# Designing a minibinder for a Pontibacter DUF5011 protein

Our target was a DUF5011 domain-containing protein from Pontibacter.

Target sequence: MNLKYKTLITALLSAAALVLFSCEKDDDTGSVSFVTAYPEFEMAGDRYVSVVQGETFTDPGVVAREGGEEIEVTVSGEVDTSTPGVYDITYSAVNSDNFSGSTTRTVAVLAAPEQAGVDISGAYVRSGVTANVTKLAPGFYLMSNVWGPNLIPGYLVTANGTDITIAEAALSGFGPVSGSGTLDDGTLVLLVTLSNYGIVDSRREWEAQ

Starting binder: MKVKIEKVKYIEDGEEKEKYILIIEKEDGVVRIEFPGSFEDFEGEIDLDPDDEKYKKLKKNLEDDEDDAIVYAFSIIKK

The predicted pose of the binder on its target:
Amino acid sequence: MNLKYKTLITALLSAAALVLFSCEKDDDTGSVSFVTAYPEFEMAGDRYVSVVQGETFTDPGVVAREGGEEIEVTVSGEVDTSTPGVYDITYSAVNSDNFSGSTTRTVAVLAAPEQAGVDISGAYVRSGVTANVTKLAPGFYLMSNVWGPNLIPGYLVTANGTDITIAEAALSGFGPVSGSGTLDDGTLVLLVTLSNYGIVDSRREWEAQ
Amino acid sequence: MKVKIEKVKYIEDGEEKEKYILIIEKEDGVVRIEFPGSFEDFEGEIDLDPDDEKYKKLKKNLEDDEDDAIVYAFSIIKK
């Protein structure tokens, strides 16, 4: 993808012209009022899910509605359960007025099952910056900032709570983030790769609070 | 302080390659940091007043962590 100028070619907004005439002797032109029921999604199952490599993942799916009426859902994205990583499934729908909506399920494929009692969630500090690690599913976490001076979120995956994978994902305008790490006695050391910058295994040390 | 990001094309082993250069022009010299980014044709510059918090943060990053300086400079030039 090119970084010159972001040219967004967006789905157009359809407007219907409604001409209303008064019964009085005057010729009135009606105004167009455009009210639409955007697609709403009811997600079966959890938004964030983890499975172990080699297990079967069955997408629970979503139901999309326009004003209470079920409408067709287009599903994109695939989960490769043979390859550890983080995958998105996107559900999209277009209403009768050609307005679109979408929602996303995020699935982590773990290399190994989470061990009992493992939870690396909490606050971590590096050079006065606080990042939060939030558990999304077994073995699957969001870290609000893996970097430091710039806020760059990343996904952390761990089965044992000490060997950390930064699962490749692009959660910000900084592009793909990946890498590895260790958590030992409250010290989280991340080796962060920012591939758009050609930065590989840049060391980021964080202390649990 | 003037901070620039420039894209340079060059030939290595018969292949056309690209790299970025972060250039920091100070009163007492020029700092050049090359990085092999893959951003599409991004170039830009910004002048930083010594009283600007961006100046102070970039200066600290340059002293502490070259990778921090690259990422931070990019983010402030881009907006």

Nothing was measured in a lab: every structure, and every verdict on a change, came from computer prediction.

## Step 1: E40P, D67N, V71A and K78R

On the binder's second helix, D67 lay against target W147 and I199 and hydrogen-bonded to S202, while V71 nestled among target W147, N150, F174 and Y197. Binder E40 and K78 had no lasting contact.

The variant came out far behind in the prediction and could not be placed reliably on the target. Shrinking the valine or neutralizing the aspartate may have undermined the helix's grip. The starting design remained the template, our running best.

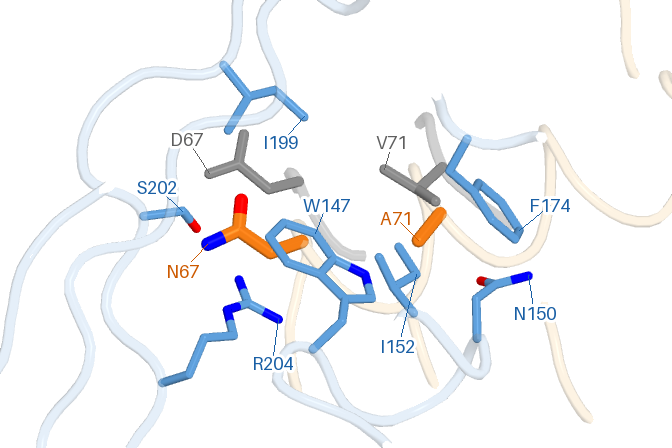
V71A and D67N on the earlier pose near target W147, F174 and S202, with old side chains gray, new ones orange and target residues blue. In every panel, a dashed line is a polar contact in that particular model; some don't hold up in repeat predictions, and the text doesn't count them.

## Step 2: Y20F, P36N and E53P

Of these binder residues, only P36, in a loop, reached the target, resting on its G198. Y20 sat in the binder's second strand and E53 in its first helix.

Predicted affinity rose, and all three substitutions entered the template. N36 formed a backbone-to-backbone hydrogen bond with target G198, while F20 and P53 stayed off the interface. Proline restricts the backbone and lacks an amide hydrogen, so replacing it plausibly allowed this pairing, though it was not tested alone.

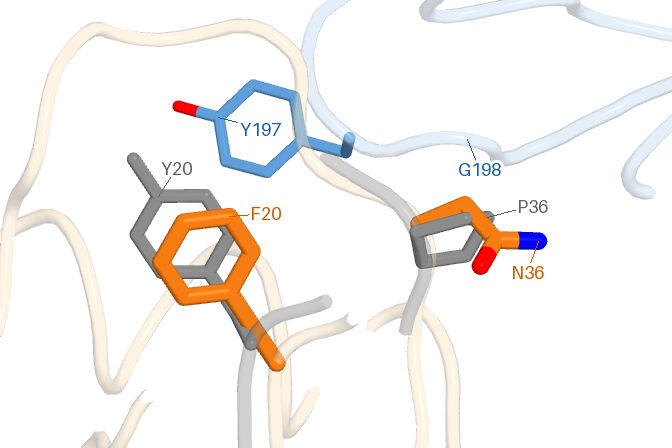
P36N and Y20F, with target Y197 and G198.

## Step 3: F39E, N61Q, Y72W and F74L

In the same binder loop, F39 leaned on target N196 and Y197. From the helices, N61 met target P149, Y72 grazed target N150, and F74 pressed on target Y197.

This combination fell behind the template in the prediction. L74 and W72 kept their predecessors' contacts, but Q61 only brushed the target, E39 let go, and binder S38 lost its hydrogen bonds to target N196. Trading an aromatic ring for a charge probably loosened the loop.

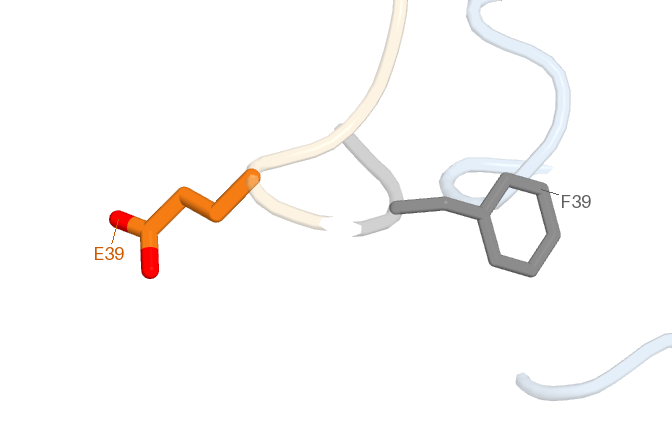
F39E, with the old binder laid onto the new pose and no target residue close enough to draw.

## Step 4: I23P, N36P, F39D and D67E

Binder N36 and F39 held the loop against target N196 through G198, and D67 met target W147, I199 and S202. I23, in the binder's second strand, had no target partner.

Predicted affinity fell steeply, and no trustworthy binding arrangement emerged. There were several suspects: a proline could have disrupted the strand, and the loop had given up both its aromatic ring and a backbone hydrogen-bond donor.

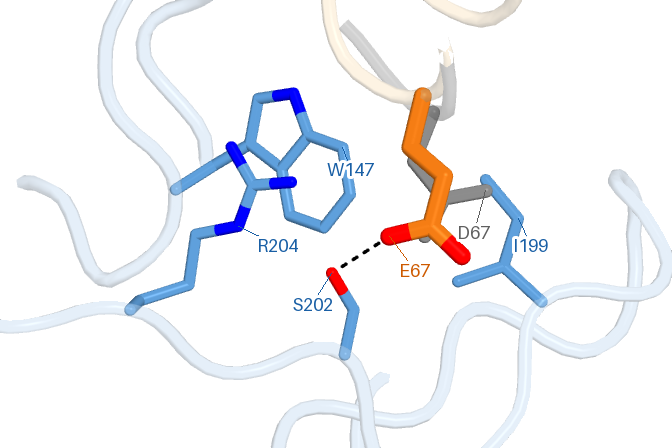
D67E beside target W147, I199, S202 and R204.

## Step 5: D65A, V71I and S75H

The binder's loop residue D65 formed a salt bridge with target R204. V71 faced the target's aromatic cluster, and S75, a helical turn along, hydrogen-bonded to target N150 and touched F174.

The prediction put this variant far behind, without a dependable placement. Alanine could not supply the salt bridge, and the larger side chains at 71 and 75 may have crowded a close-fitting helix face.

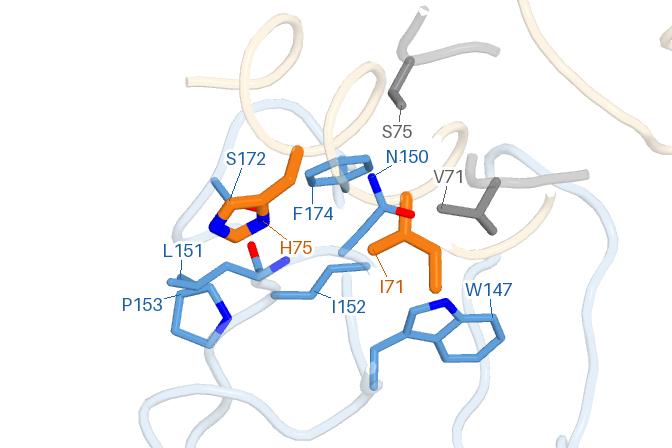
V71I and S75H on the earlier pose, near target W147, N150, I152 and F174.

## Step 6: I11E, I46V and F74M

Here two binder strand residues without target contacts, I11 and I46, changed along with F74, which lay against target Y197.

Predicted affinity was about level, so the template stayed. M74 took over the contact with the tyrosine, suggesting that a flexible hydrophobic chain could stand in for the ring.

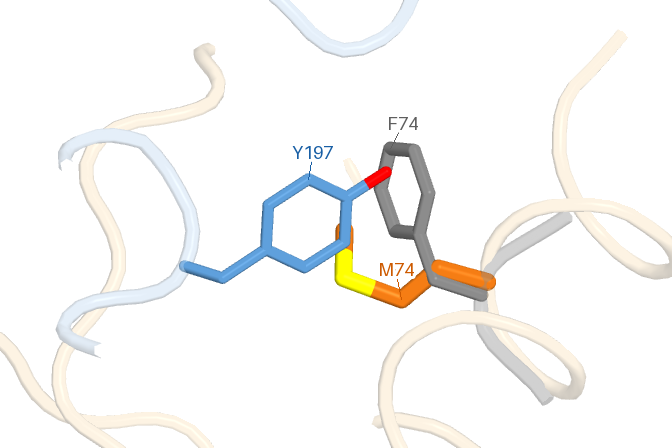
F74M next to target Y197.

## Step 7: D65E, Y72R and S75D

Binder D65 paired with target R204, while Y72 skimmed target N150 and S75 hydrogen-bonded to that same asparagine.

The result was a large fall in predicted affinity, with the binder's position left uncertain. An aspartate beside target F174 might have been costly to shield from water, although the longer acid at 65 or the new arginine could also have been responsible.

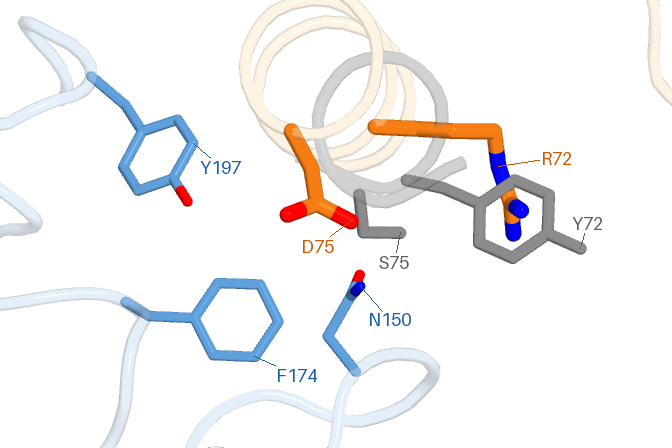
S75D and Y72R, with target N150, F174 and Y197.

## Step 8: F35K, S38A, D67M and V71A

F35, on the binder's third strand, touched target Y197, and S38 hydrogen-bonded to target N196. On the second helix, D67 and V71 both met target W147.

This design landed far behind in the prediction, and its contacts could not be read with confidence. The substitutions probably weakened loop and helix together. V71A had now appeared in two heavy losses, but always in company.

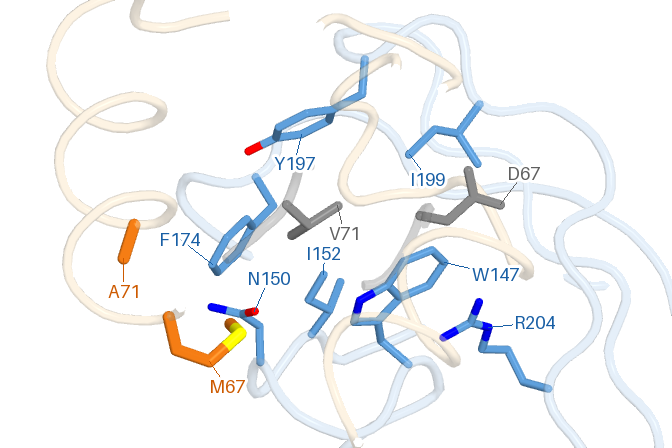
V71A and D67M on the earlier pose, among target W147, F174, Y197 and I199.

## Step 9: F35L, F39L and F74N

These binder phenylalanines, from strand, loop and helix, all converged on target Y197.

Without them, predicted affinity dropped sharply. N74 still reached the tyrosine, but neither leucine held on to the target, and the loop's backbone bonds to target N196 and G198 vanished. Being hydrophobic was apparently not enough at 35 and 39; the reach and flat faces of the rings may have kept the loop aligned.

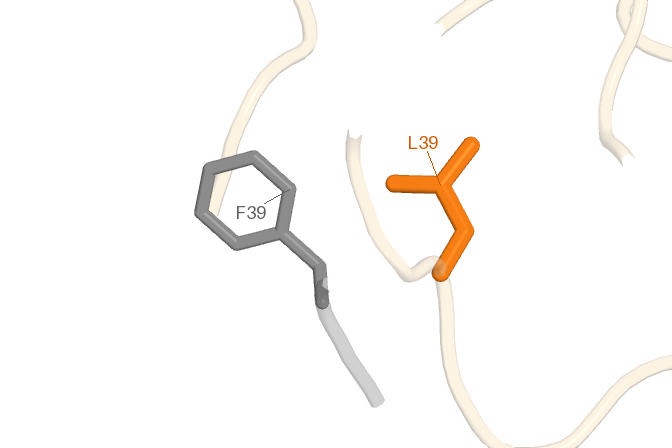
F39L, with the old binder overlaid on the new pose and no target residue within drawing range.

## Step 10: G37L, S38N and V71M

In the binder loop, G37 lightly touched target N196 and Y197, and S38 bonded to N196. Binder V71 sat in the aromatic cluster.

The variant trailed far behind in the prediction. Yet L37 packed against target Y197, N38 added a bond to the backbone of target S195, and M71 reached target L194 and I199. Meanwhile binder N36 lost its bond to target G198, and S75 parted from target N150 and F174. The extra bulk seemed to buy new contacts by displacing more useful ones.

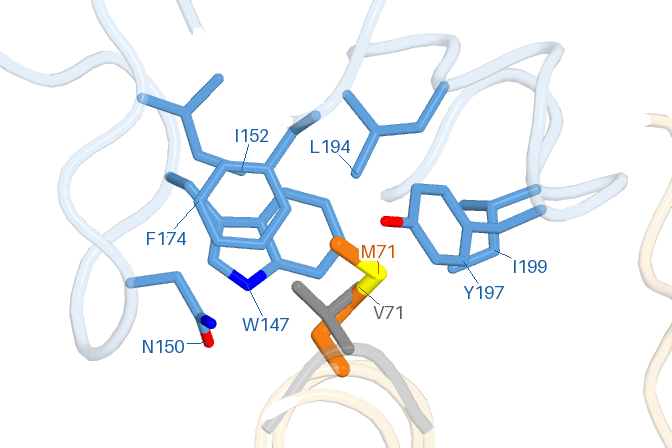
V71M among target W147, F174, L194, Y197 and I199.

## Step 11: N36E, K57L, D68L and S75I

D68, on the binder's second helix, hydrogen-bonded to target W147 and formed a salt bridge with R204. Like binder K57, it also touched target P149. Binder N36 and S75 bonded to target G198 and N150, respectively.

Predicted affinity plunged, leaving no credible model of the complex. Leucine and isoleucine side chains cannot make polar bonds, a likely cost at 57, 68 and 75, though their shares could not be separated.

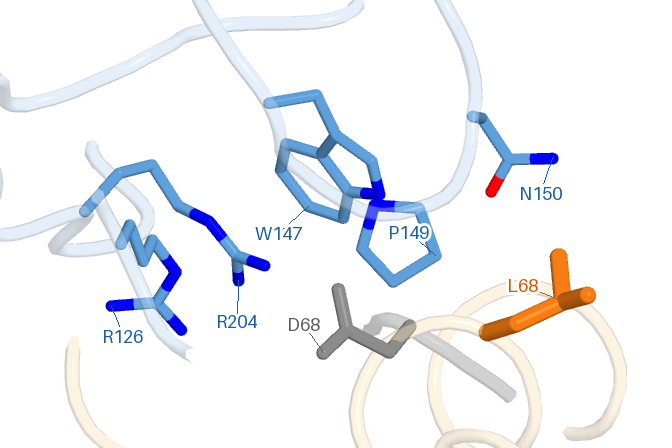
D68L near target R126, W147, P149 and R204.

## Step 12: D67E, V71I and Y72A

All three sites lay on the binder's second helix: D67 against target W147, I199 and S202, V71 in the aromatic cluster, and Y72 just reaching target N150.

In the prediction, the variant finished far behind. E67 gained a salt bridge to target R204, and I71 added target L194 and I199. But the binder shifted, and its K57 and N61 no longer packed against target P149. Even one extra carbon each at 67 and 71 may have unseated the helix, though losing the tyrosine could also have mattered.

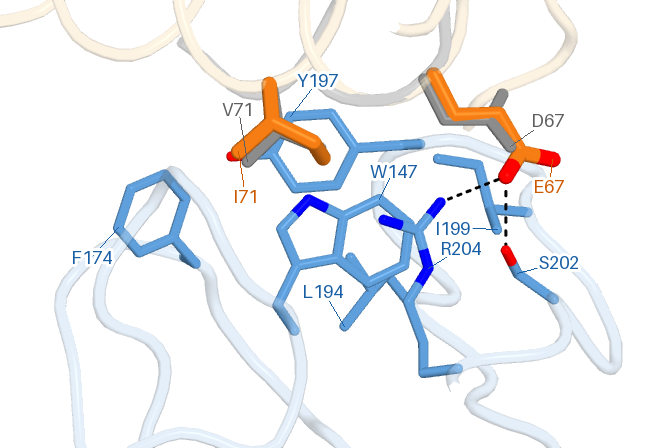
V71I and D67E near target W147, L194, I199 and R204, with the old binder laid onto the new pose.

## Step 13: I24V, E34P, E43S and F74M

Binder I24 and E34, in strands, and E43, in a loop, had no regular target partners. F74 rested on target Y197.

This set came out ahead in the prediction and became the template. M74 kept the tyrosine contact and the others made none, so the contacts did not explain the gain. F74M had also been part of the neutral step 6, which argued against crediting it alone.

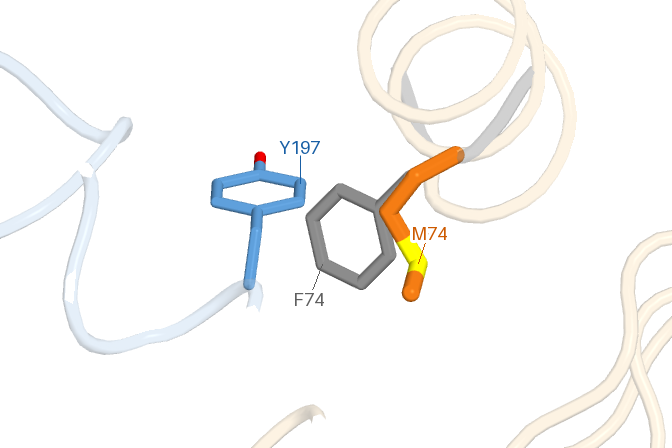
F74M alongside target Y197.

## Step 14: K54N, N61F and K79Q

By now N61, on the binder's first helix, only grazed target P149. Binder K54 and the terminal K79 were off the interface.

Up went predicted affinity, and the template took all three substitutions. F61 settled against target P149, while binder K57 lost its contacts there. Aromatic rings stack well on proline, which may have more than repaid that loss.

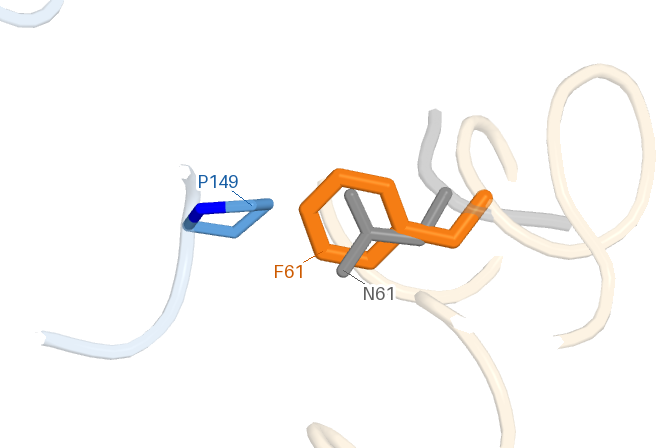
N61F beside target P149.

## Step 15: F61Q, D68E and M74A

Binder F61 covered target P149, D68 engaged target W147, P149 and R204, and M74 touched target Y197.

The prediction was roughly a tie, and the template was kept. Q61 and A74 made only glancing contact. E68 lacked the hydrogen bond to target W147 but formed salt bridges with both R126 and R204. Binder F42 moved against target N196 and Y197 as F39 left that tyrosine. Gains and losses perhaps cancelled.

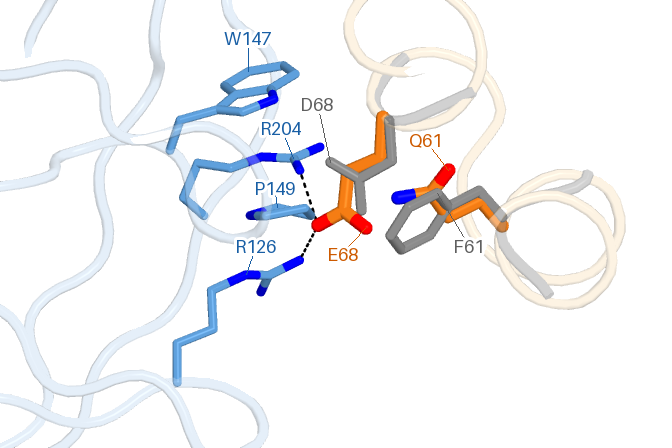
D68E and F61Q, with target R126, W147, P149 and R204.

## Step 16: I11E, E40G and I77V

None of these binder residues consistently touched the target: I11 in the first strand, E40 in the loop, or I77 on the second helix.

The variant moved ahead in the prediction and was adopted as the template. The new residues made no lasting contacts either, although binder S38 exchanged a hydrogen bond to target N196 for packing, keeping its backbone bond. Glycine may have relaxed the loop, but the contacts offered no clear explanation.

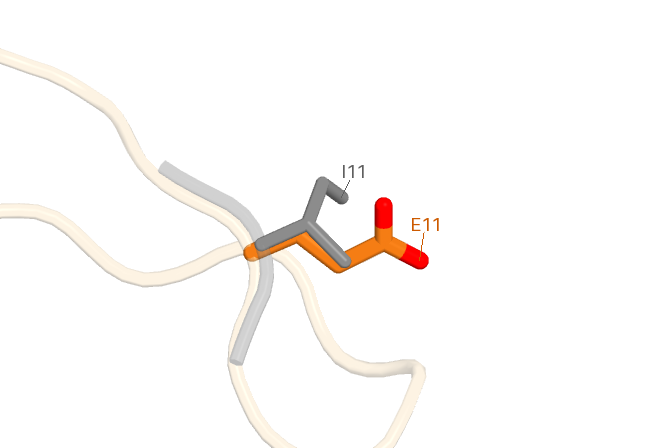
I11E, with no target residue near enough to show.

## Step 17: N36P, S43E and M74F

These substitutions restored three starting residues. Binder N36 bonded to the backbone of target G198, M74 met target Y197, and S43 had no target partner.

Predicted affinity fell a long way. F74 kept the tyrosine contact and E43 made none, but P36 touched target G198 without the hydrogen bond, and binder S38 stopped packing against target N196. Together with step 2, this pointed toward the backbone bond, without isolating it.

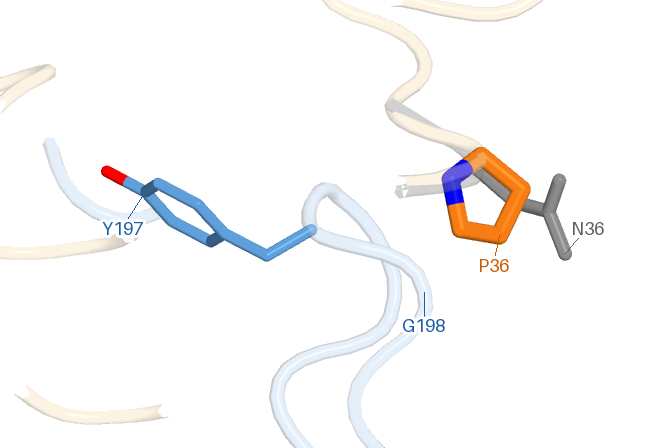
N36P beside target Y197 and G198.

## What this target wanted from a binder

The best design was the template from step 16, far ahead of the start in the prediction. It carried Y20F, P36N and E53P; I24V, E34P, E43S and F74M; K54N, N61F and K79Q; and I11E, E40G and I77V.

Its sequence: MKVKIEKVKYEEDGEEKEKFILIVEKEDGVVRIPFNGSFGDFSGEIDLDPDDPNYKKLKKFLEDDEDDAIVYAMSIVKQ

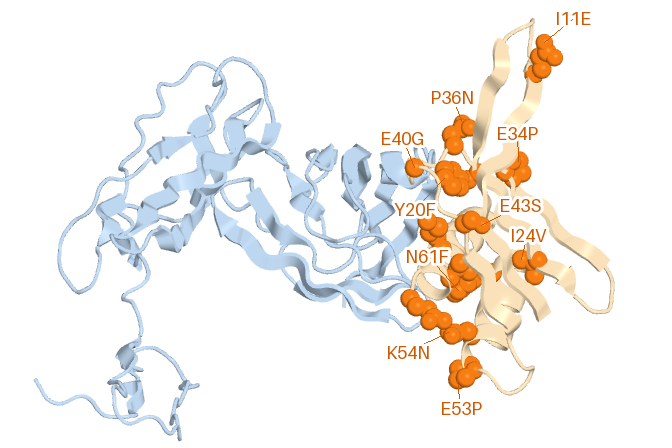
The final complex, with the target pale blue, the binder pale orange and side chains that differ from the start as orange spheres.

The predictions favored a binder loop whose N36 and S38 paired backbone to backbone with target G198 and N196, flanked by phenylalanines at 35 and 39 against target Y197. On the second helix, they favored a compact valine at 71 among the target's aromatics and a small polar serine at 75 for target N150. Acidic binder residues completed that face: D65 for target R126 and R204, D67 for target S202, and D68 for target W147 and R204.

Other preferences looked softer. Binder F61 suited target P149 and M74 suited target Y197, yet replacing both alongside D68E left predicted affinity about level.

Because substitutions always came in groups, the warnings remained inferences. The predictions went against designs with proline at binder position 36, acids or leucine at 39, anything tried in place of D65, D67, V71 or S75, or leucine at 68. Above all, they favored keeping loop and helix seated together over adding bulk for extra contacts.